# Shaping a minibinder against RuvA

The target is the Holliday junction branch migration complex subunit RuvA from Berkelbacteria bacterium, possibly just one domain of it: MIRTLTGTVSHLMPDGLVVNVGGVGYLVAVPPRSIPHVGESIELFTYHHVREDELALYGFTTVGELQLFRELLTVPSIGPKMALAILSTAAPNDILSAIETDNLGFFQSLPGVGKKSAAKIIVELKGKLTANRETTIPSGGSELVEALMALGYRPDEVQAIVNQVPPDVRDTEAQVAWALRELGQPAPAR

The starting design is a 66-residue minibinder: GIEEVKHEIYKVSYSIRVLSPAYYAYVNNDYRDPDDFDERIKLFEERFKSLFEELDKLKKELKALQ

Here is the predicted structure of the unmutated complex.
Amino acid sequence: MIRTLTGTVSHLMPDGLVVNVGGVGYLVAVPPRSIPHVGESIELFTYHHVREDELALYGFTTVGELQLFRELLTVPSIGPKMALAILSTAAPNDILSAIETDNLGFFQSLPGVGKKSAAKIIVELKGKLTANRETTIPSGGSELVEALMALGYRPDEVQAIVNQVPPDVRDTEAQVAWALRELGQPAPAR
Amino acid sequence: GIEEVKHEIYKVSYSIRVLSPAYYAYVNNDYRDPDDFDERIKLFEERFKSLFEELDKLKKELKALQ
Repeated sequence: MIRTLTGTVSHLMPDGLVVNVGGVGYLVAVPPRSIPHVGESIELFTYHHVREDELALYGFTTVGELQLFRELLTVPSIGPKMALAILSTAAPNDILSAIETDNLGFFQSLPGVGKKSAAKIIVELKGKLTANRETTIPSGGSELVEALMALGYRPDEVQAIVNQVPPDVRDTEAQVAWALRELGQPAPAR
Repeated sequence: GIEEVKHEIYKVSYSIRVLSPAYYAYVNNDYRDPDDFDERIKLFEERFKSLFEELDKLKKELKALQ
């Protein structure tokens, strides 16, 4: 199962970008805003869609986008192509805010989302967001661990850094940036 | 420059391709709500119109640079 891809963009195809990883080209469908120029490096968090008659990779530049993509797929009327279209037209934070505020109109403005689908999205995802907030597992730490492991750091390095994240750094992307700075640089002298 | 405009043309064209399957899935989806179908289709078509207008603008810009 492919969870991440890090490599160089070798081609732009009608249905996605090709990431060259050690001489292997992976075709990945991504949001349009995530498409770099040919020759640029890219790091993607991936969802591997496997069917008897279909193999597809969907890629996102943030763990938050990937996580939201996977949650959208749990809604019975939403397939991978529709979930990609949703994330291509709306920012993840706007989607999350609309769920929290029961904003049916927001979802009905999205591609391929009718009234019934909008209601299902809110019901299904609000329940999952509520359940996640009721767990005692540090969700920020779990998302940060997943991102750092996906970036190729060792589990012992990751565990040490996750425990050191400053309490005032609450956003997952900010936590990743802080942790990468700590992991990518020599330990400061005491 | 010419390469930046070509890249933007690709991105707009790709956006259209990403949205097209969602449109056809909605039209053919057994769960679609017939009461607001026409309203949803109009919103979808307005989004496509905006993308095609941007694509036409970029193609004219590319010709002007050549």

The binder approaches with two helices. On helix 1, Y10 and Y14 lie against the target surface from L12 to G16 and around V30, P32 and I35, while V18, L19 and P21 meet the target helix carrying K81, L84 and A85. The far end of helix 1 and part of helix 2 face target Q108 and the loop from P111 to G114.

All structures and effects described here are unverified predictions from a model, and none has been measured. Each mutant changes one binder residue in the parent, meaning the best design so far, and is compared with it.

## 1. What does R47K do on helix 2?

R47K ranks level with the parent and is not kept. The arginine only grazes target T89, S109 and P111, whereas the lysine rests against P111. Both side chains are long and positive, and the closer contact brings no evident gain.

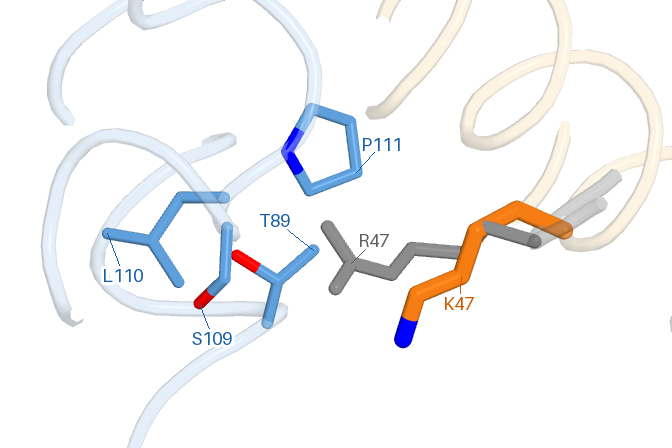
R47K beside target T89, S109, L110 and P111, with the old side chain gray, the new one orange and the target's residues blue. Dashes in these pictures mark polar contacts in a single prediction; the text follows the consensus of the predictions, so the two can differ.

## 2. How does Y14R fare on helix 1?

Y14R ranks far worse and is dropped. The tyrosine lies against target D15, G16, V30, P32 and I35 and hydrogen-bonds to the V30 backbone. With arginine, the model cannot place the binder reliably. A flexible, charged chain is probably a poor substitute for a flat ring on this largely nonpolar patch.

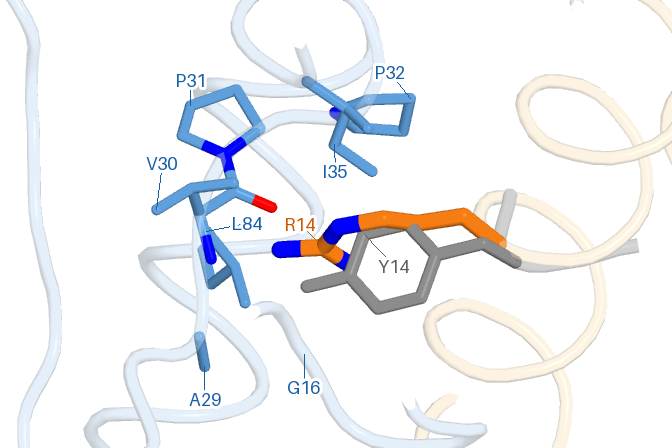
Y14R laid onto the parent's pose, near target G16, V30, P32 and I35.

## 3. What happens with Y10I, one turn earlier?

Y10I is predicted to be harmless, but the parent stays. The tyrosine covers target L12, M13 and I35 and hydrogen-bonds to the backbone of M13 and G16. Isoleucine merely brushes L12, while binder H7 gains a hydrogen bond to the target I35 backbone. That bond may compensate, or the tyrosine may matter less than its contacts suggest.

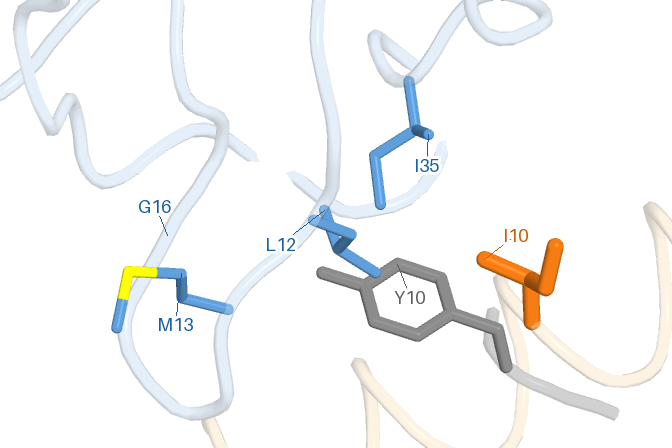
Y10I with target L12, M13, G16 and I35.

## 4. What follows from Y26L, late in helix 1?

Y26L ranks about the same and is set aside. The tyrosine leans on target G112, and the shorter leucine makes no lasting contact with the target. In this parent, the ring's contact appears dispensable.

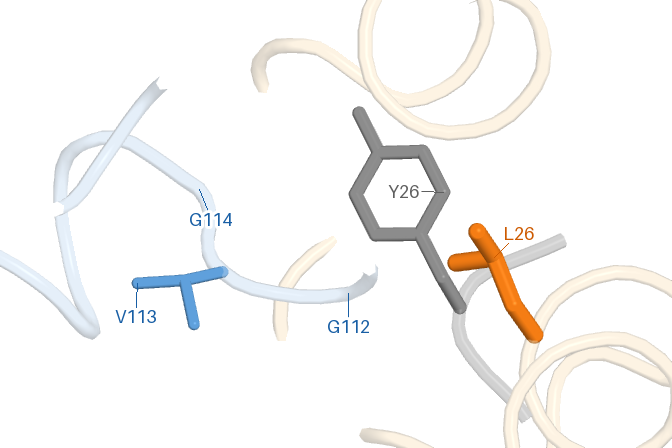
Y26L near target G112, V113 and G114.

## 5. What does R40Q change on helix 2?

R40Q is far superior by the score and becomes the parent. The arginine lies against target Q108 and G114 and hydrogen-bonds to the Q108 backbone. Glutamine keeps that bond, adds bonds to the backbone of target G112 and V113, and sits against G112. Elsewhere, binder D33 forms a salt bridge with target K116, and binder L43 meets target S109.

Glycine-rich loops leave their backbone accessible, and an amide can both donate and accept hydrogen bonds. The shorter, neutral glutamine probably fits this loop more closely, letting its neighbors reach the target too.

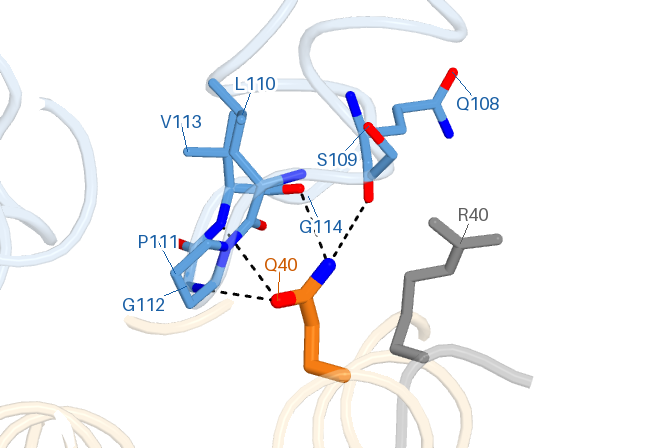
R40Q beside target Q108 and the loop from P111 to G114.

## 6. How does F44L fare, one turn further on?

F44L is predicted to be very harmful and is discarded. Phenylalanine spans target M82, P111 and G112, but leucine reaches only P111. Binder R47 gains a hydrogen bond to the target S109 backbone, yet binder N29 and Y31 lose hold of target S77, and the salt bridge between binder D33 and target K116 disappears. The broad ring seems to seat this end of the binder in a way leucine cannot.

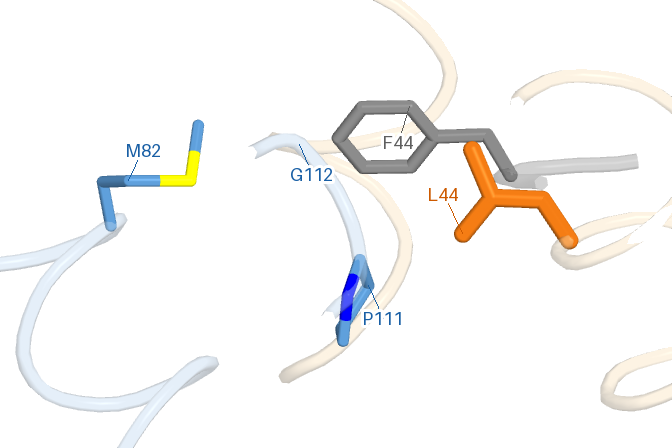
F44L with target M82, P111 and G112.

## 7. What is the effect of Y10F?

Y10F leaves the ranking essentially unchanged and is not adopted. Phenylalanine still covers target L12, M13 and I35, but lacks the hydroxyl that bonds to the M13 and G16 backbone. Binder R47 picks up target P111, and binder Y31 leaves target S77. Together with Y10I, this suggests that the tyrosine's hydrogen bonds add little.

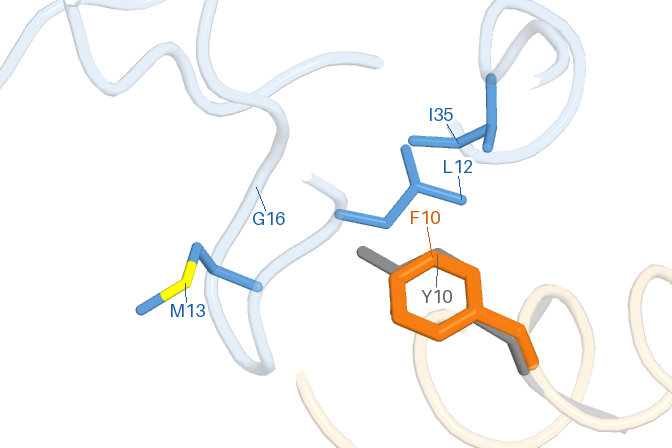
Y10F with target L12, M13, G16 and I35.

## 8. What does P21A do within helix 1?

P21A ranks better and is carried forward alongside R40Q. Proline and alanine both rest against target K81, so the contacts do not explain the gain. One possibility lies within the binder: proline lacks the backbone NH used in helical hydrogen bonding, whereas alanine favors a regular helix.

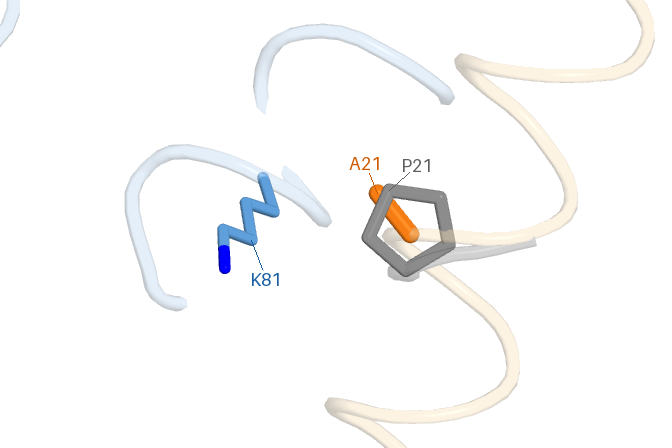
P21A beside target K81.

## 9. What comes of A22W, the next position along?

A22W is far inferior by the score, so alanine stays. Alanine touches target M82. Tryptophan adds target A85 and G112 and a hydrogen bond to the P111 backbone, and binder Q40 gains contact with target V113 and G114. However, binder A21 loses target K81, binder Y26 loses target M82, and binder N29 loses its bond to the target S77 backbone. The large ring probably wedges its neighbors away, at a cost its own contacts cannot repay.

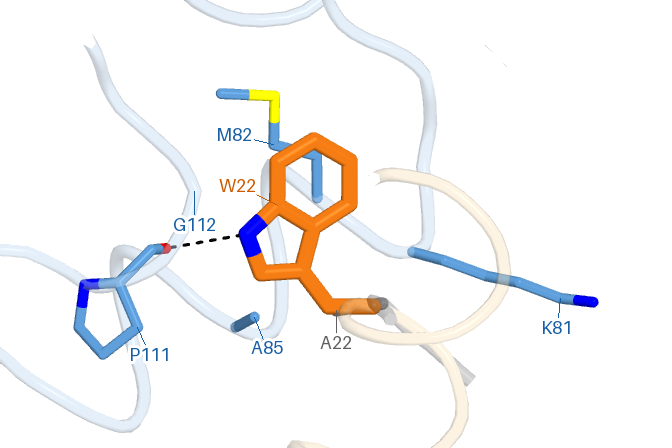
A22W among target K81, M82, A85, P111 and G112.

## 10. How does Y26Q compare with the parent?

Y26Q ranks worse and is not retained. In this parent, the tyrosine touches target M82 and G112, and glutamine keeps only M82. Binder A25 gains target K81, but binder Y31 leaves target S77, and binder Q40 loses its bonds to the backbone of target G112 and V113.

The ring may help position Q40, or a polar side chain may suit this spot poorly. Either idea fits the neutral result for Y26L, which is nonpolar and belongs to a parent without Q40.

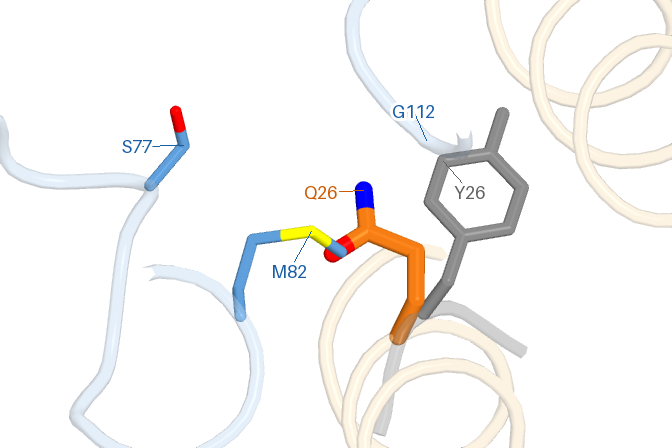
Y26Q near target S77, M82 and G112.

## 11. What happens with Y14W?

Y14W is neither superior nor inferior by the score, and tyrosine remains. Tryptophan preserves the contacts with target D15, G16, P32 and I35 and the hydrogen bond to the V30 backbone. Its packing shifts from target V30 to P14 and A29. Set beside Y14R, this suggests that the patch prefers an aromatic ring and accepts either size.

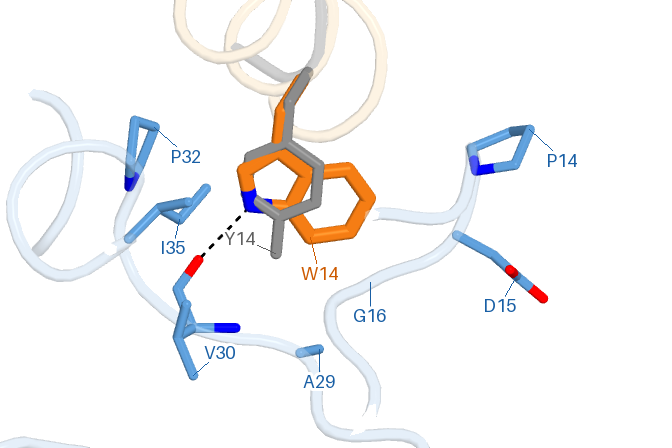
Y14W with target P14, D15, G16, A29, V30, P32 and I35.

## 12. What does R17Y do on helix 1?

R17Y is predicted to be harmless, with no gain to carry forward. The arginine lies against target P14, and the tyrosine moves to neighboring D15. A positive charge does not seem necessary here, despite that nearby acidic residue.

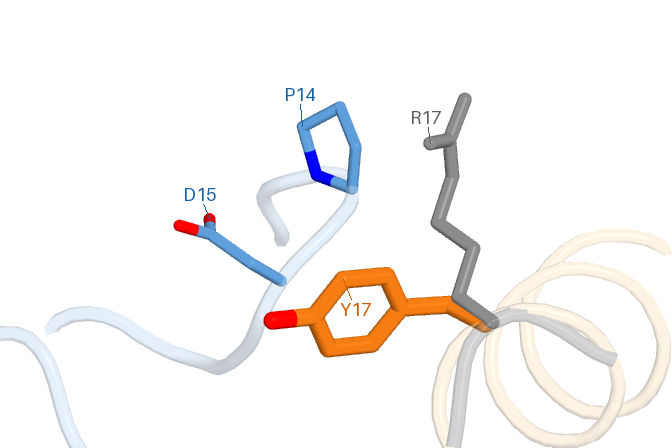
R17Y beside target P14 and D15.

## 13. How does V18I fare next door?

V18I ties with the parent, which keeps its valine. Both residues contact target L84 and A85, and isoleucine also reaches target P32. This nonpolar spot apparently has room for the extra carbon without rewarding it.

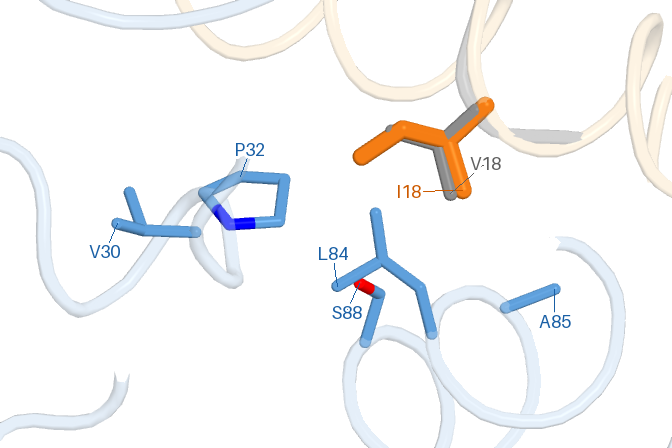
V18I with target P32, L84 and A85.

## 14. What is the effect of Q40W?

Q40W ranks far worse, and glutamine is retained. Tryptophan lies against target P111 and G112 but gives up the hydrogen bonds to the G112 and V113 backbone. Binder Y26, D33 and D36 also lose contact with target G112, K116 and G114, respectively. As the comparison with arginine suggests too, this loop seems to favor a compact polar partner over a larger side chain.

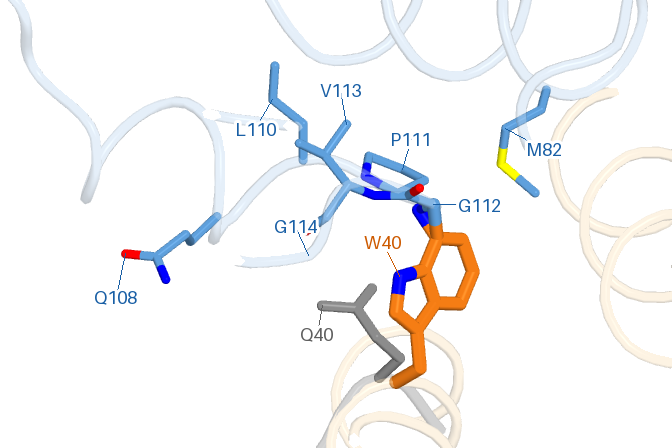
Q40W against target Q108 and the loop from L110 to G114.

## 15. What follows from D56A, further along helix 2?

D56A makes no real difference to the ranking and is left out. Neither aspartate nor alanine has a persistent contact with the target. Alanine generally suits helices, but no benefit shows at this position away from the interface.

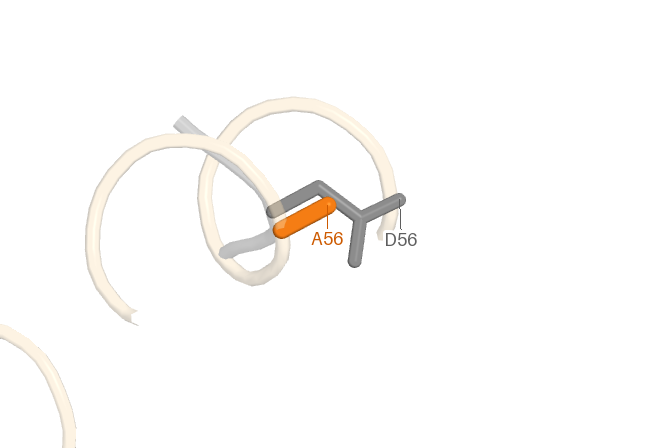
D56A, with no target residue close enough to be drawn.

## 16. What does Y31E change in the loop between the helices?

Y31E ranks on a par with the parent and is not taken up. The tyrosine rests on target P76 and S77, which glutamate only skims. The ring's packing at this edge of the site appears to contribute little.

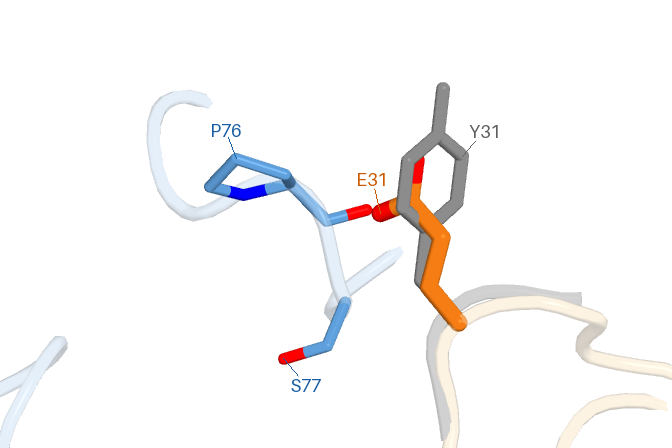
Y31E near target P76 and S77.

## 17. What comes of reversing a charge with R47E?

R47E is predicted to be neutral, so arginine stays. Here the arginine touches target T89 and hydrogen-bonds to the S109 backbone, while glutamate lies against target P111. Binder Q40 gains target G114 and binder L43 gains target P111, as binder L19 loses P111 and binder Y26 loses target M82. With lysine also tolerated, the sign of the charge seems unimportant.

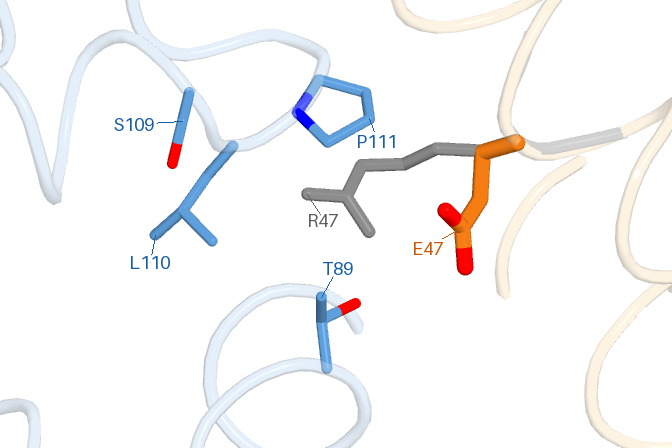
R47E beside target T89, S109, L110 and P111.

## 18. How does R17K compare?

R17K is level by the score, and the parent stands. Lysine rests on target P14 just as arginine does, probably through the nonpolar stem they share. Along with R17Y, this points to a permissive position.

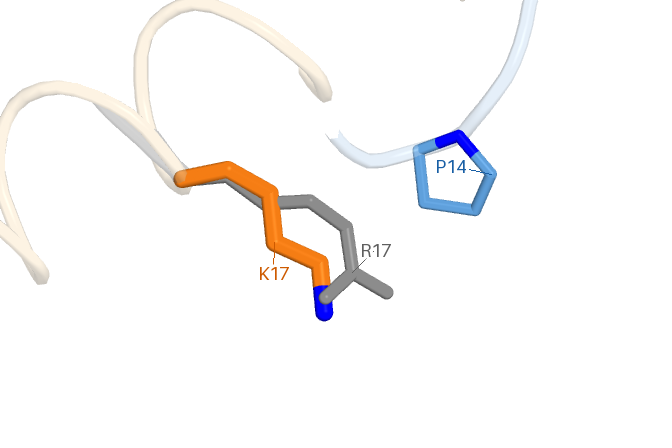
R17K beside target P14.

## Which design comes out best?

The best design is P21A+R40Q, which ranks far better than the start and has a confidently predicted interface. Its sequence is: GIEEVKHEIYKVSYSIRVLSAAYYAYVNNDYRDPDDFDEQIKLFEERFKSLFEELDKLKKELKALQ

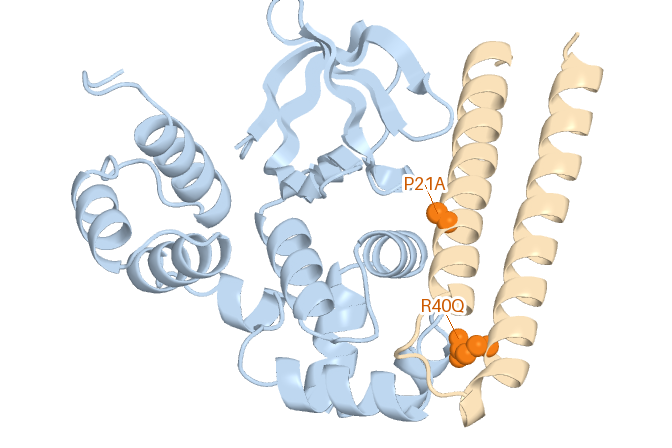
The whole final complex, with the target pale blue, the binder pale orange and the side chains that differ from the start as orange spheres.

## What does this target want from a binder?

The predictions favor an interface carried by binder positions 14, 40 and 44. Position 14 needs an aromatic ring, tyrosine or tryptophan, on the patch around target V30, P32 and I35. Position 40 does best with glutamine, whose amide bonds to the backbone of target G112 and V113. Position 44 prefers the broad ring of phenylalanine against target P111 and G112.

Around these, the model favors alanine at binder positions 21 and 22, facing target K81 and M82, and tyrosine over glutamine at 26. Binder positions 10, 17, 18, 31, 47 and 56 accept the substitutions tried without improving.

The predictions argue against arginine at 14, proline at 21, tryptophan at 22, arginine or tryptophan at 40, and leucine at 44. Added contact area alone is a poor guide: near the target's P111 to G114 loop, the favored side chains fit while leaving their neighbors' contacts intact.